# Substitutions in an antibody Fv directed at a Fic-like domain

The target was the filamentation induced by cAMP protein Fic-like C-terminal domain-containing protein from Eubacteriales.

Target sequence: MLSQIDKSLDDISIQVSESDAYISEAIKKLLEVMEYDIPYTSKILMEKLGLKSKEGFRRNYLRPAIDMNLICMTIPDKPNSRNQRYVKV

Starting Fv, numbered sequentially along each chain: VH: EVQLVESGGGLVQPGGSLRLSCAASGFTFRFSIIHWVRQAPGKGLEWVASIRVVRGRTSYADSVKGRFTISADTSKNTAYLQMNSLRAEDTAVYYCARFNPKMSSESGEIEFDDYWGQGTLVTVSS VL: DIQMTQSPSSLSASVGDRVTITCRASQSISYNYAWYQQKPGKAPKLLIYSSASLQSGVPSRFSGSRSGTDFTLTISSLQPEDFATYYCQQLNLPYPYMTFGQGTKVEIK

In silico complex, binder last:
Amino acid sequence: MLSQIDKSLDDISIQVSESDAYISEAIKKLLEVMEYDIPYTSKILMEKLGLKSKEGFRRNYLRPAIDMNLICMTIPDKPNSRNQRYVKV
Amino acid sequence: EVQLVESGGGLVQPGGSLRLSCAASGFTFRFSIIHWVRQAPGKGLEWVASIRVVRGRTSYADSVKGRFTISADTSKNTAYLQMNSLRAEDTAVYYCARFNPKMSSESGEIEFDDYWGQGTLVTVSS
Amino acid sequence: DIQMTQSPSSLSASVGDRVTITCRASQSISYNYAWYQQKPGKAPKLLIYSSASLQSGVPSRFSGSRSGTDFTLTISSLQPEDFATYYCQQLNLPYPYMTFGQGTKVEIK
Repeated sequence: MLSQIDKSLDDISIQVSESDAYISEAIKKLLEVMEYDIPYTSKILMEKLGLKSKEGFRRNYLRPAIDMNLICMTIPDKPNSRNQRYVKV
Repeated sequence: EVQLVESGGGLVQPGGSLRLSCAASGFTFRFSIIHWVRQAPGKGLEWVASIRVVRGRTSYADSVKGRFTISADTSKNTAYLQMNSLRAEDTAVYYCARFNPKMSSESGEIEFDDYWGQGTLVTVSS
Repeated sequence: DIQMTQSPSSLSASVGDRVTITCRASQSISYNYAWYQQKPGKAPKLLIYSSASLQSGVPSRFSGSRSGTDFTLTISSLQPEDFATYYCQQLNLPYPYMTFGQGTKVEIK
């Protein structure tokens, strides 16, 4: 029983990390606070998500969503621009 | 690991139709942007069409608008290019391509991995 | 639509030469600008992204630069394997769409 449950949890973890059902709850929440084609600052997104850590937001929300082509930068050739905004696409 | 394999090219008469396939593996297809780029014999690269698979948002070059349709089937990890009303100037090798942006953890810069198929030849001739 | 006007259309050079290829975008916008290399019978290969960033595995003799709407690819010391056709490209991911320059064929003198 416990051995089968452990394997099932491992399989679920692998499947979550490999499929598009692998969109984390963090990314799902990020997408829920964004409307398509509307540019947002990181400050506004963090406020909507109730986040205080810029590092945590970038690591768990921003980078994964960009890597999955779910959001894009408005100024991609200057990623650290103070005018940078993010768009749900 | 990443593979894009085009198929469906061949000889077709002007005014005819053909459907190209781009079978994908080694990445999460649903989150991809798939592009068709063609190259006429002895000529340069010409973008044809793109699809953002998740939203199904499509874009077309002016030269193919109204004649070509790009689509995707996530259950088969395959993108398609339906080509109608074919003309002699559509003769080309057709590549499918994927560009995968990643945000660098160190600099925050957007890096790219590009992947291309080997291409499939479409010849429009009588 | 953004046009990418590339020059020259061809050039002849010897091994060891410094080669410069230019491309002009019809508008000044913050898109991803890239350079590709293509050898006969092969798919294109990405060399430079974001105007000046060197793709992994690309030799350091390749470099890119941007001044406004003008983009330059430089090969500091041409090698035998560098005889190929080169394309500049812009890529807009949100829509998406892309445009290539006309290409520059680099041939042996």

All structures and effects on binding described here were computed rather than measured and, however plausible, remain predictions.

## VH arginine 52 to phenylalanine, VL serine 30 to leucine and VL proline 94 to arginine

VH Arg52 hydrogen-bonded to the target's Asn69 backbone and lay against its Val89, while VL Ser30 and Pro94 touched target Ile75 and Cys72, respectively. The variant ranked lower than the starting design, which remained the baseline. It could not be placed reliably on the target; losing the arginine's hydrogen bond was one possible cause.

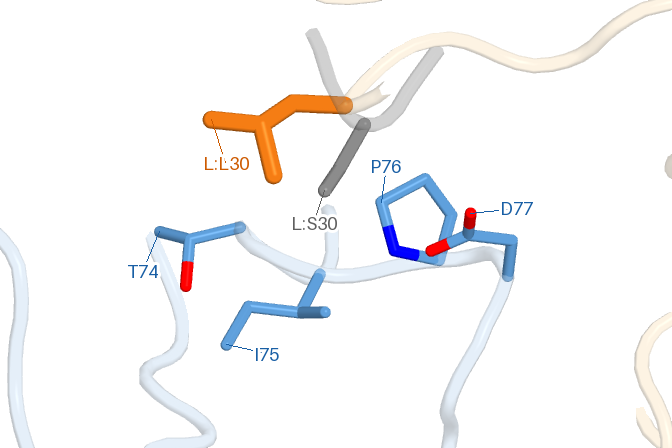
VL serine 30 (gray) to leucine (orange), superimposed on the earlier pose, with target Thr74, Ile75, Pro76 and Asp77 (blue). Here and below, any dashes link polar atoms that lie close in one sampled model; the discussion ignores those that don't recur across predictions.

## VH valine 54 to isoleucine and VL leucine 93 to glutamine

VH Val54 rested against target Leu70, and VL Leu93 grazed target Cys72. The calculation strongly disfavored this pair, and it was discarded. No dependable binding mode emerged, leaving it unclear whether added bulk in VH or added polarity in VL mattered.

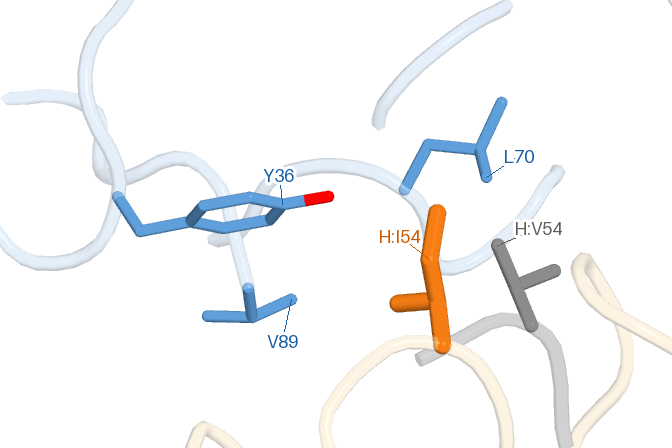
VH valine 54 to isoleucine, with target Tyr36, Leu70 and Val89.

## VH arginine 30 to tyrosine and VH arginine 55 to phenylalanine

VH Arg30 lightly touched target Ile23, while VH Arg55 lay against target Tyr36 and formed a salt bridge with target Asp37. Predicted affinity decreased sharply, so both arginines stayed. The variant's placement was uncertain, but phenylalanine's inability to form that bridge may have contributed.

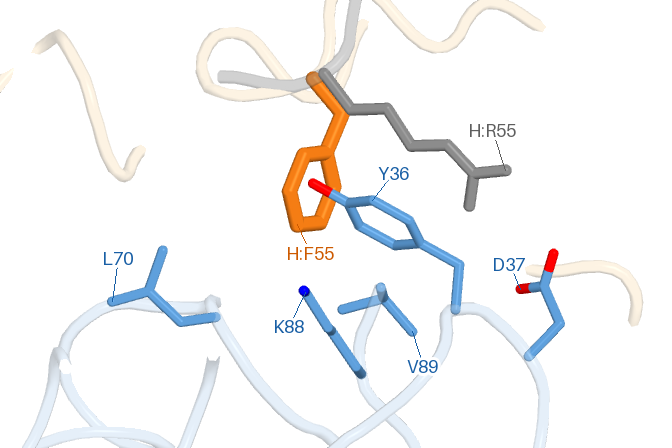
VH arginine 55 to phenylalanine, superimposed on the earlier pose, with target Tyr36, Asp37 and Val89.

## VH serine 104 to tyrosine

VH Ser104 made glancing contact with target Arg58 and Arg63. The predicted effect of tyrosine was negative, and serine was kept. The ring only brushed target Arg63. Hydrogen bonds appeared elsewhere while VH Pro101 lost its packing against target Asn69, so the contacts offered no clear explanation.

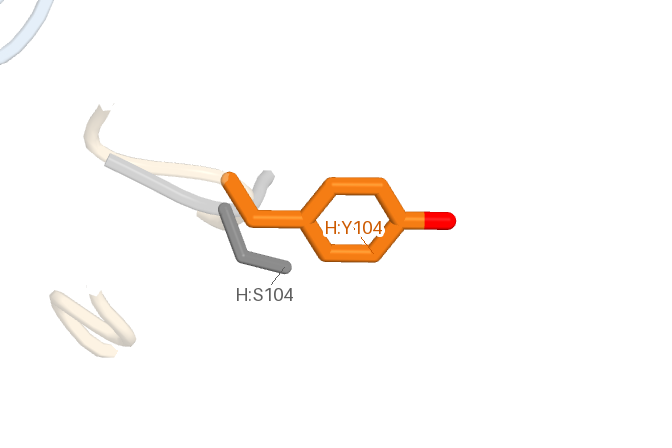
VH serine 104 to tyrosine, with no target residue near enough to draw.

## VL asparagine 32 to threonine

VL Asn32 had no persistent contact with the target. Threonine was favored by the calculation, and this variant became the baseline. It packed against target Pro76 and hydrogen-bonded to target Asp77, suggesting that its methyl and hydroxyl groups suited the adjacent ring and carboxylate. VL Ser30 also exchanged target Ile75 for Thr74, gaining a hydrogen bond between backbones.

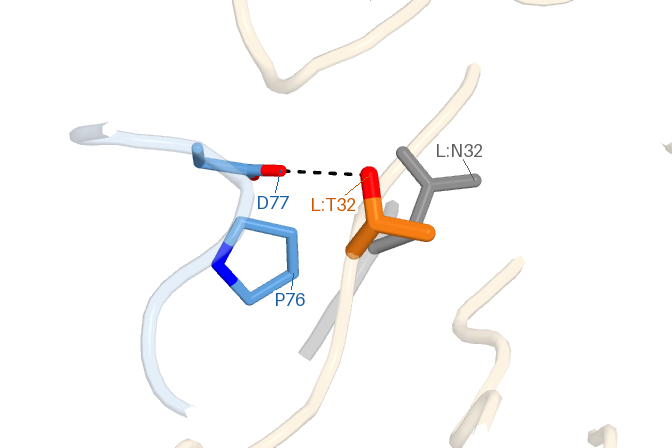
VL asparagine 32 to threonine, with target Pro76 and Asp77.

## VH arginine 30 to serine and VL tyrosine 33 to leucine

In the new baseline, VH Arg30 touched target Ser19, and the VL Tyr33 backbone hydrogen-bonded to target Asp77. Replacing both decreased predicted affinity, and neither substitution was retained. The serine found no steady partner, the leucine scarcely reached target Asp77, and VL Ser30 lost its hold on target Thr74. Looser anchoring of this VL loop may have been responsible.

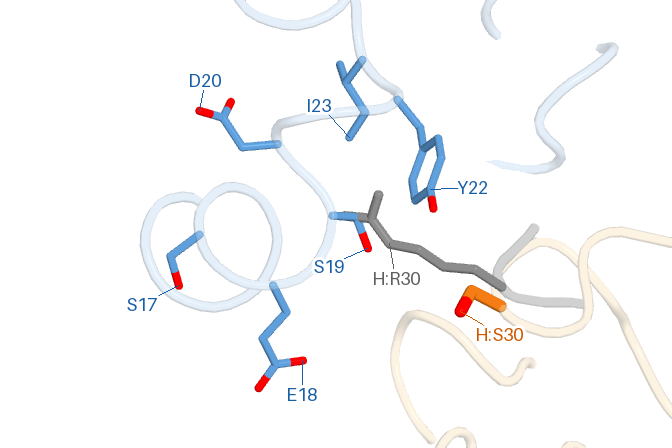
VH arginine 30 to serine, with target Ser19, Asp20 and Ile23.

## VL serine 50 to lysine

VL Ser50 only skimmed target Asp77. With lysine there, the design ranked lower and was set aside. Lysine lay against the aspartate without forming a salt bridge, while VH Met103 lost its packing with target Ile66 and Met73. That hydrophobic loss plausibly outweighed the gain.

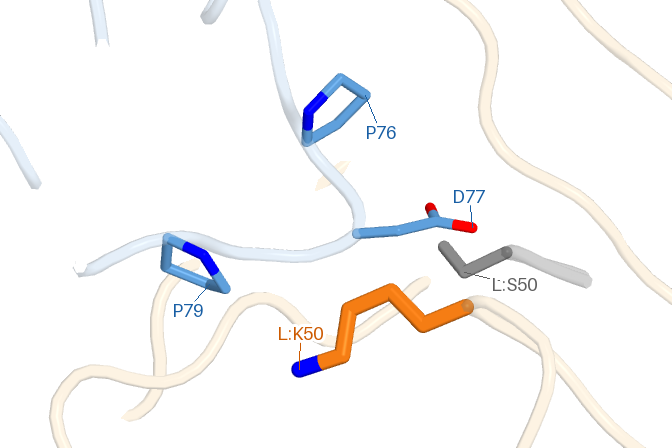
VL serine 50 to lysine, with target Pro76, Asp77 and Pro79.

## VH arginine 57 to aspartate

VH Arg57 formed a salt bridge with target Asp37. Reversing its charge had a strongly negative predicted effect, and the baseline stood. The new aspartate made no lasting contact, and hydrogen bonds from VH Arg52 and VL Tyr33 also disappeared. Replacing attraction with repulsion probably unsettled the wider interface.

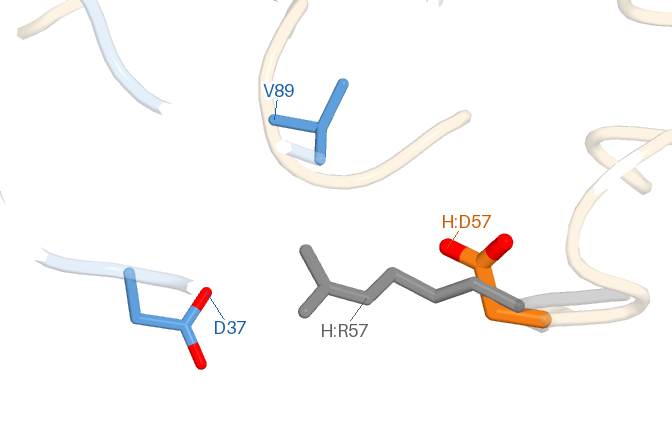
VH arginine 57 to aspartate, with target Asp37 and Val89.

## VH serine 105 to aspartate

VH Ser105 lay against target Arg63 and made a backbone hydrogen bond to it. Predicted affinity was essentially unchanged with aspartate, which was not adopted. A salt bridge replaced the hydrogen bond, perhaps repaying little more than the cost of stripping water from the charges.

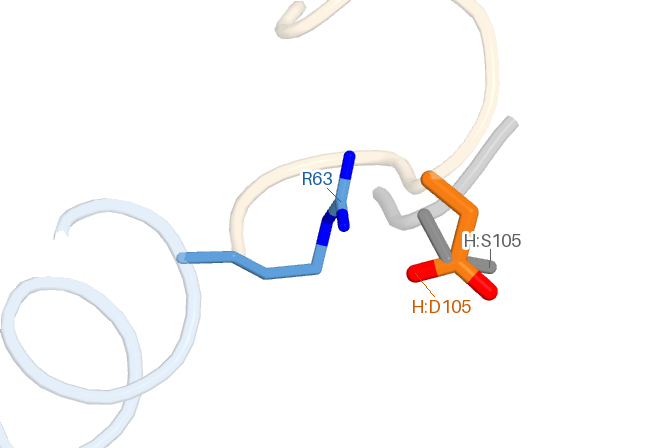
VH serine 105 to aspartate, with target Arg63.

## VH phenylalanine 27 to leucine

VH Phe27 lacked a consistent target partner. The leucine variant ranked about level with the baseline and did not replace it. Leucine likewise stayed out of steady contact, suggesting that this position contributed little directly.

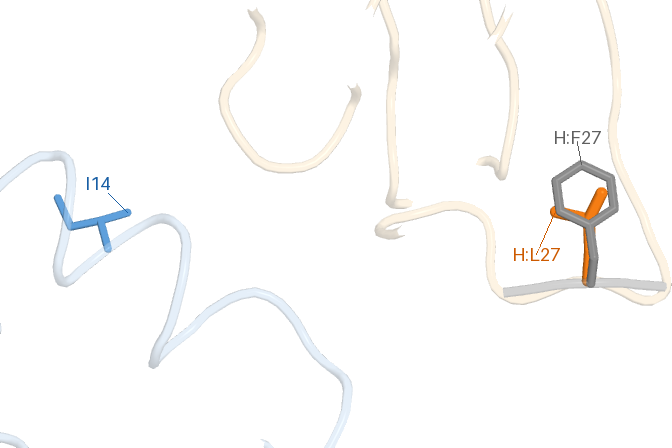
VH phenylalanine 27 to leucine, with target Ile14.

## VH threonine 28 to tyrosine, VH arginine 57 to methionine and VL tyrosine 33 to lysine

VH Thr28 had no stable contact, VH Arg57 paired with target Asp37, and the VL Tyr33 backbone bonded to target Asp77. The combination ranked far lower and was dropped. The new tyrosine reached target Tyr22 and the lysine bridged to target Asp77, but VL Arg66 lost its own bridge there, and methionine found no partner. As with aspartate, losing VH Arg57 was a likely cause, although it was not isolated here.

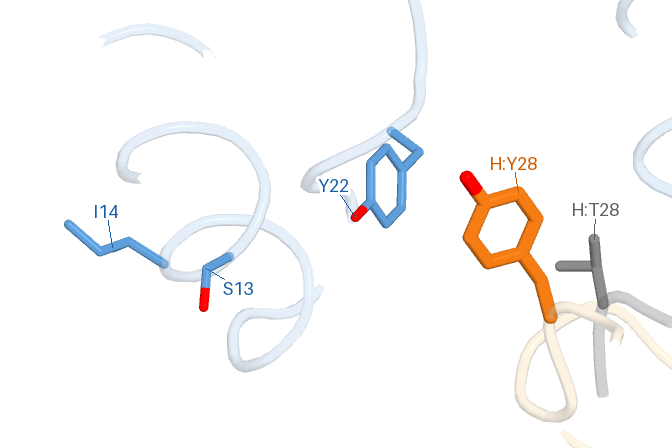
VH threonine 28 to tyrosine, with target Ser13, Ile14 and Tyr22.

## VH threonine 28 to arginine

VH Thr28, still without a steady partner, was next replaced alone. The predicted effect was roughly neutral, so threonine remained. Arginine merely grazed target Asp20, apparently too loosely for the opposite charges to help.

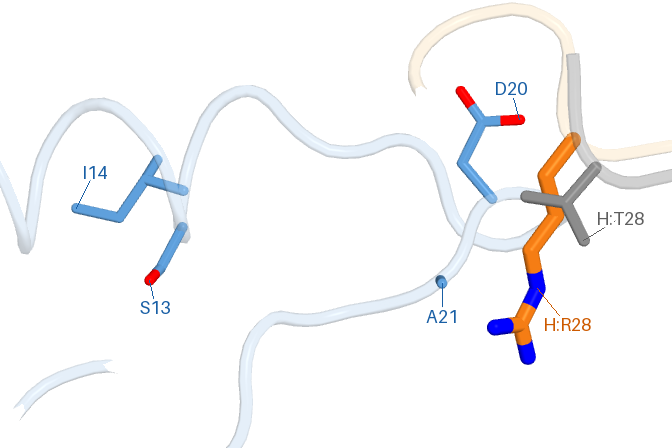
VH threonine 28 to arginine, with target Ile14, Asp20 and Ala21.

## VH phenylalanine 29 to arginine and VH serine 32 to threonine

VH Phe29 made no regular target contact, and VH Ser32 just reached target Asn69. This variant was disfavored by the calculation and not carried forward. Arginine hydrogen-bonded to the target's Asp67 backbone and threonine remained marginal, but the binder shifted, losing packing at target Arg63, Thr74 and Val89. The phenylalanine may have supported its loop from within.

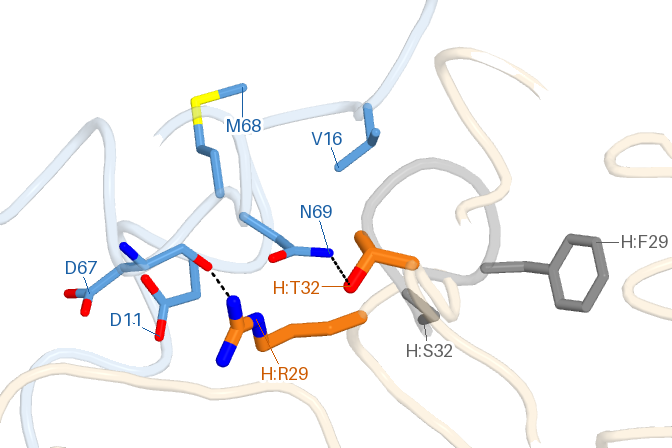
VH phenylalanine 29 to arginine and serine 32 to threonine, with the earlier binder superimposed on the new pose beside target Asp67, Met68 and Asn69.

## VH isoleucine 110 to leucine and VL serine 30 to phenylalanine

VH Ile110 contacted target Met73, while VL Ser30 held target Thr74 through packing and a hydrogen bond between backbones. Predicted affinity increased, and both substitutions entered the baseline. Leucine met target Pro76; phenylalanine kept the backbone bond and covered target Met73, Thr74 and Val87. Broader hydrophobic burial probably helped, though neither substitution was tested alone.

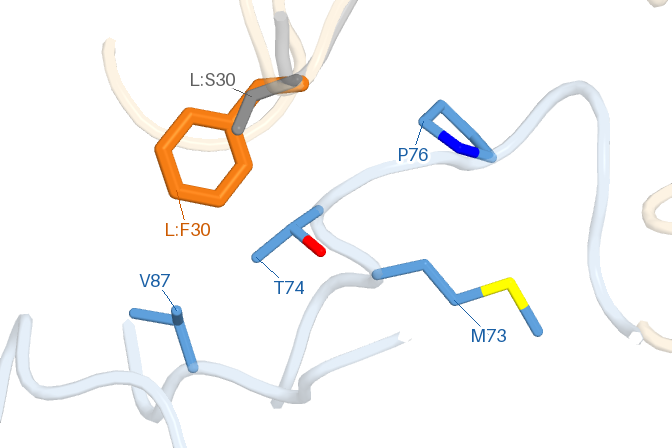
VL serine 30 to phenylalanine, with target Met73, Thr74, Pro76 and Val87.

## VH serine 32 to alanine, VH serine 105 to glutamate and VH phenylalanine 112 to leucine

In this baseline, VH Ser32 and Ser105 only brushed target Asn69 and Arg63, respectively, and VH Phe112 had no steady contact. The variant ranked higher, and all three substitutions were kept. Glutamate packed against target Arg63, alanine remained marginal, and leucine gained no partner. The longer acidic side chain may have suited the arginine, but no salt bridge appeared, and the contributions could not be separated.

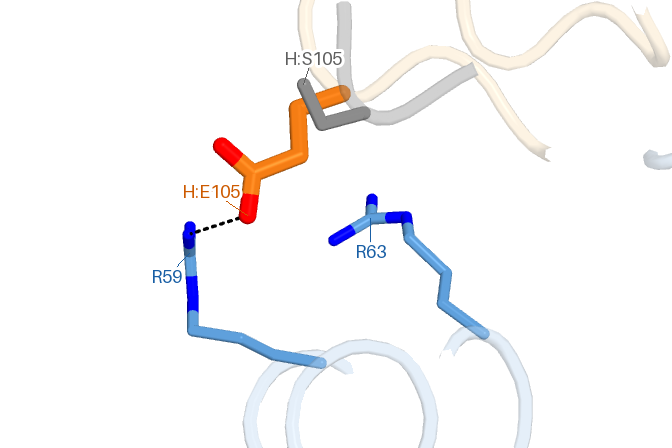
VH serine 105 to glutamate, with target Arg59 and Arg63.

## The final design and what the predictions favored

This last variant was the best overall, ranking far higher than the starting design, with a confidently predicted interface. It carried VH Ala32, Glu105, Leu110 and Leu112, together with VL Phe30 and Thr32.

Final sequence: VH: EVQLVESGGGLVQPGGSLRLSCAASGFTFRFAIIHWVRQAPGKGLEWVASIRVVRGRTSYADSVKGRFTISADTSKNTAYLQMNSLRAEDTAVYYCARFNPKMSEESGELELDDYWGQGTLVTVSS VL: DIQMTQSPSSLSASVGDRVTITCRASQSIFYTYAWYQQKPGKAPKLLIYSSASLQSGVPSRFSGSRSGTDFTLTISSLQPEDFATYYCQQLNLPYPYMTFGQGTKVEIK

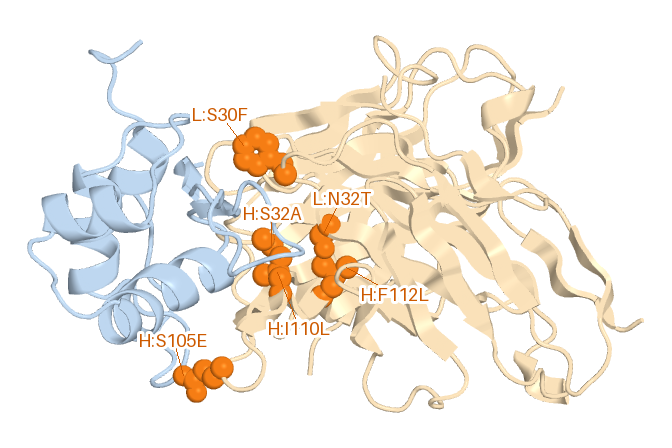
The final complex, with the target pale blue, the binder pale orange and the substituted side chains as orange spheres.

In VH, the predictions favored designs with hydrophobic side chains on two patches: Phe31 against target Ile12, Ile23, Met68 and Leu70, and VH Met103 and Leu110 around target Met73. VH Ile33, Arg52, Asn100 and Pro101 surrounded target Asn69. The clearest charge preference was for VH Arg57 opposite target Asp37.

In VL, they favored a small hydroxyl-bearing residue at position 32 beside target Pro76 and Asp77, with VL Tyr33, Ser51 and Arg66 also engaging that aspartate. An aromatic ring at VL position 30, preserving the backbone bond to target Thr74, was favored together with VH Leu110.

The predictions argued against removing VH Arg57 or introducing tyrosine at VH 104 or lysine at VL 50. On evidence from combinations only, they also discouraged replacing VH Phe29, Arg30, Arg52, Val54 or Arg55, or VL Tyr33. Simply placing an opposite charge near a target residue brought no predicted gain; the favored variants added packing while preserving the main polar contacts.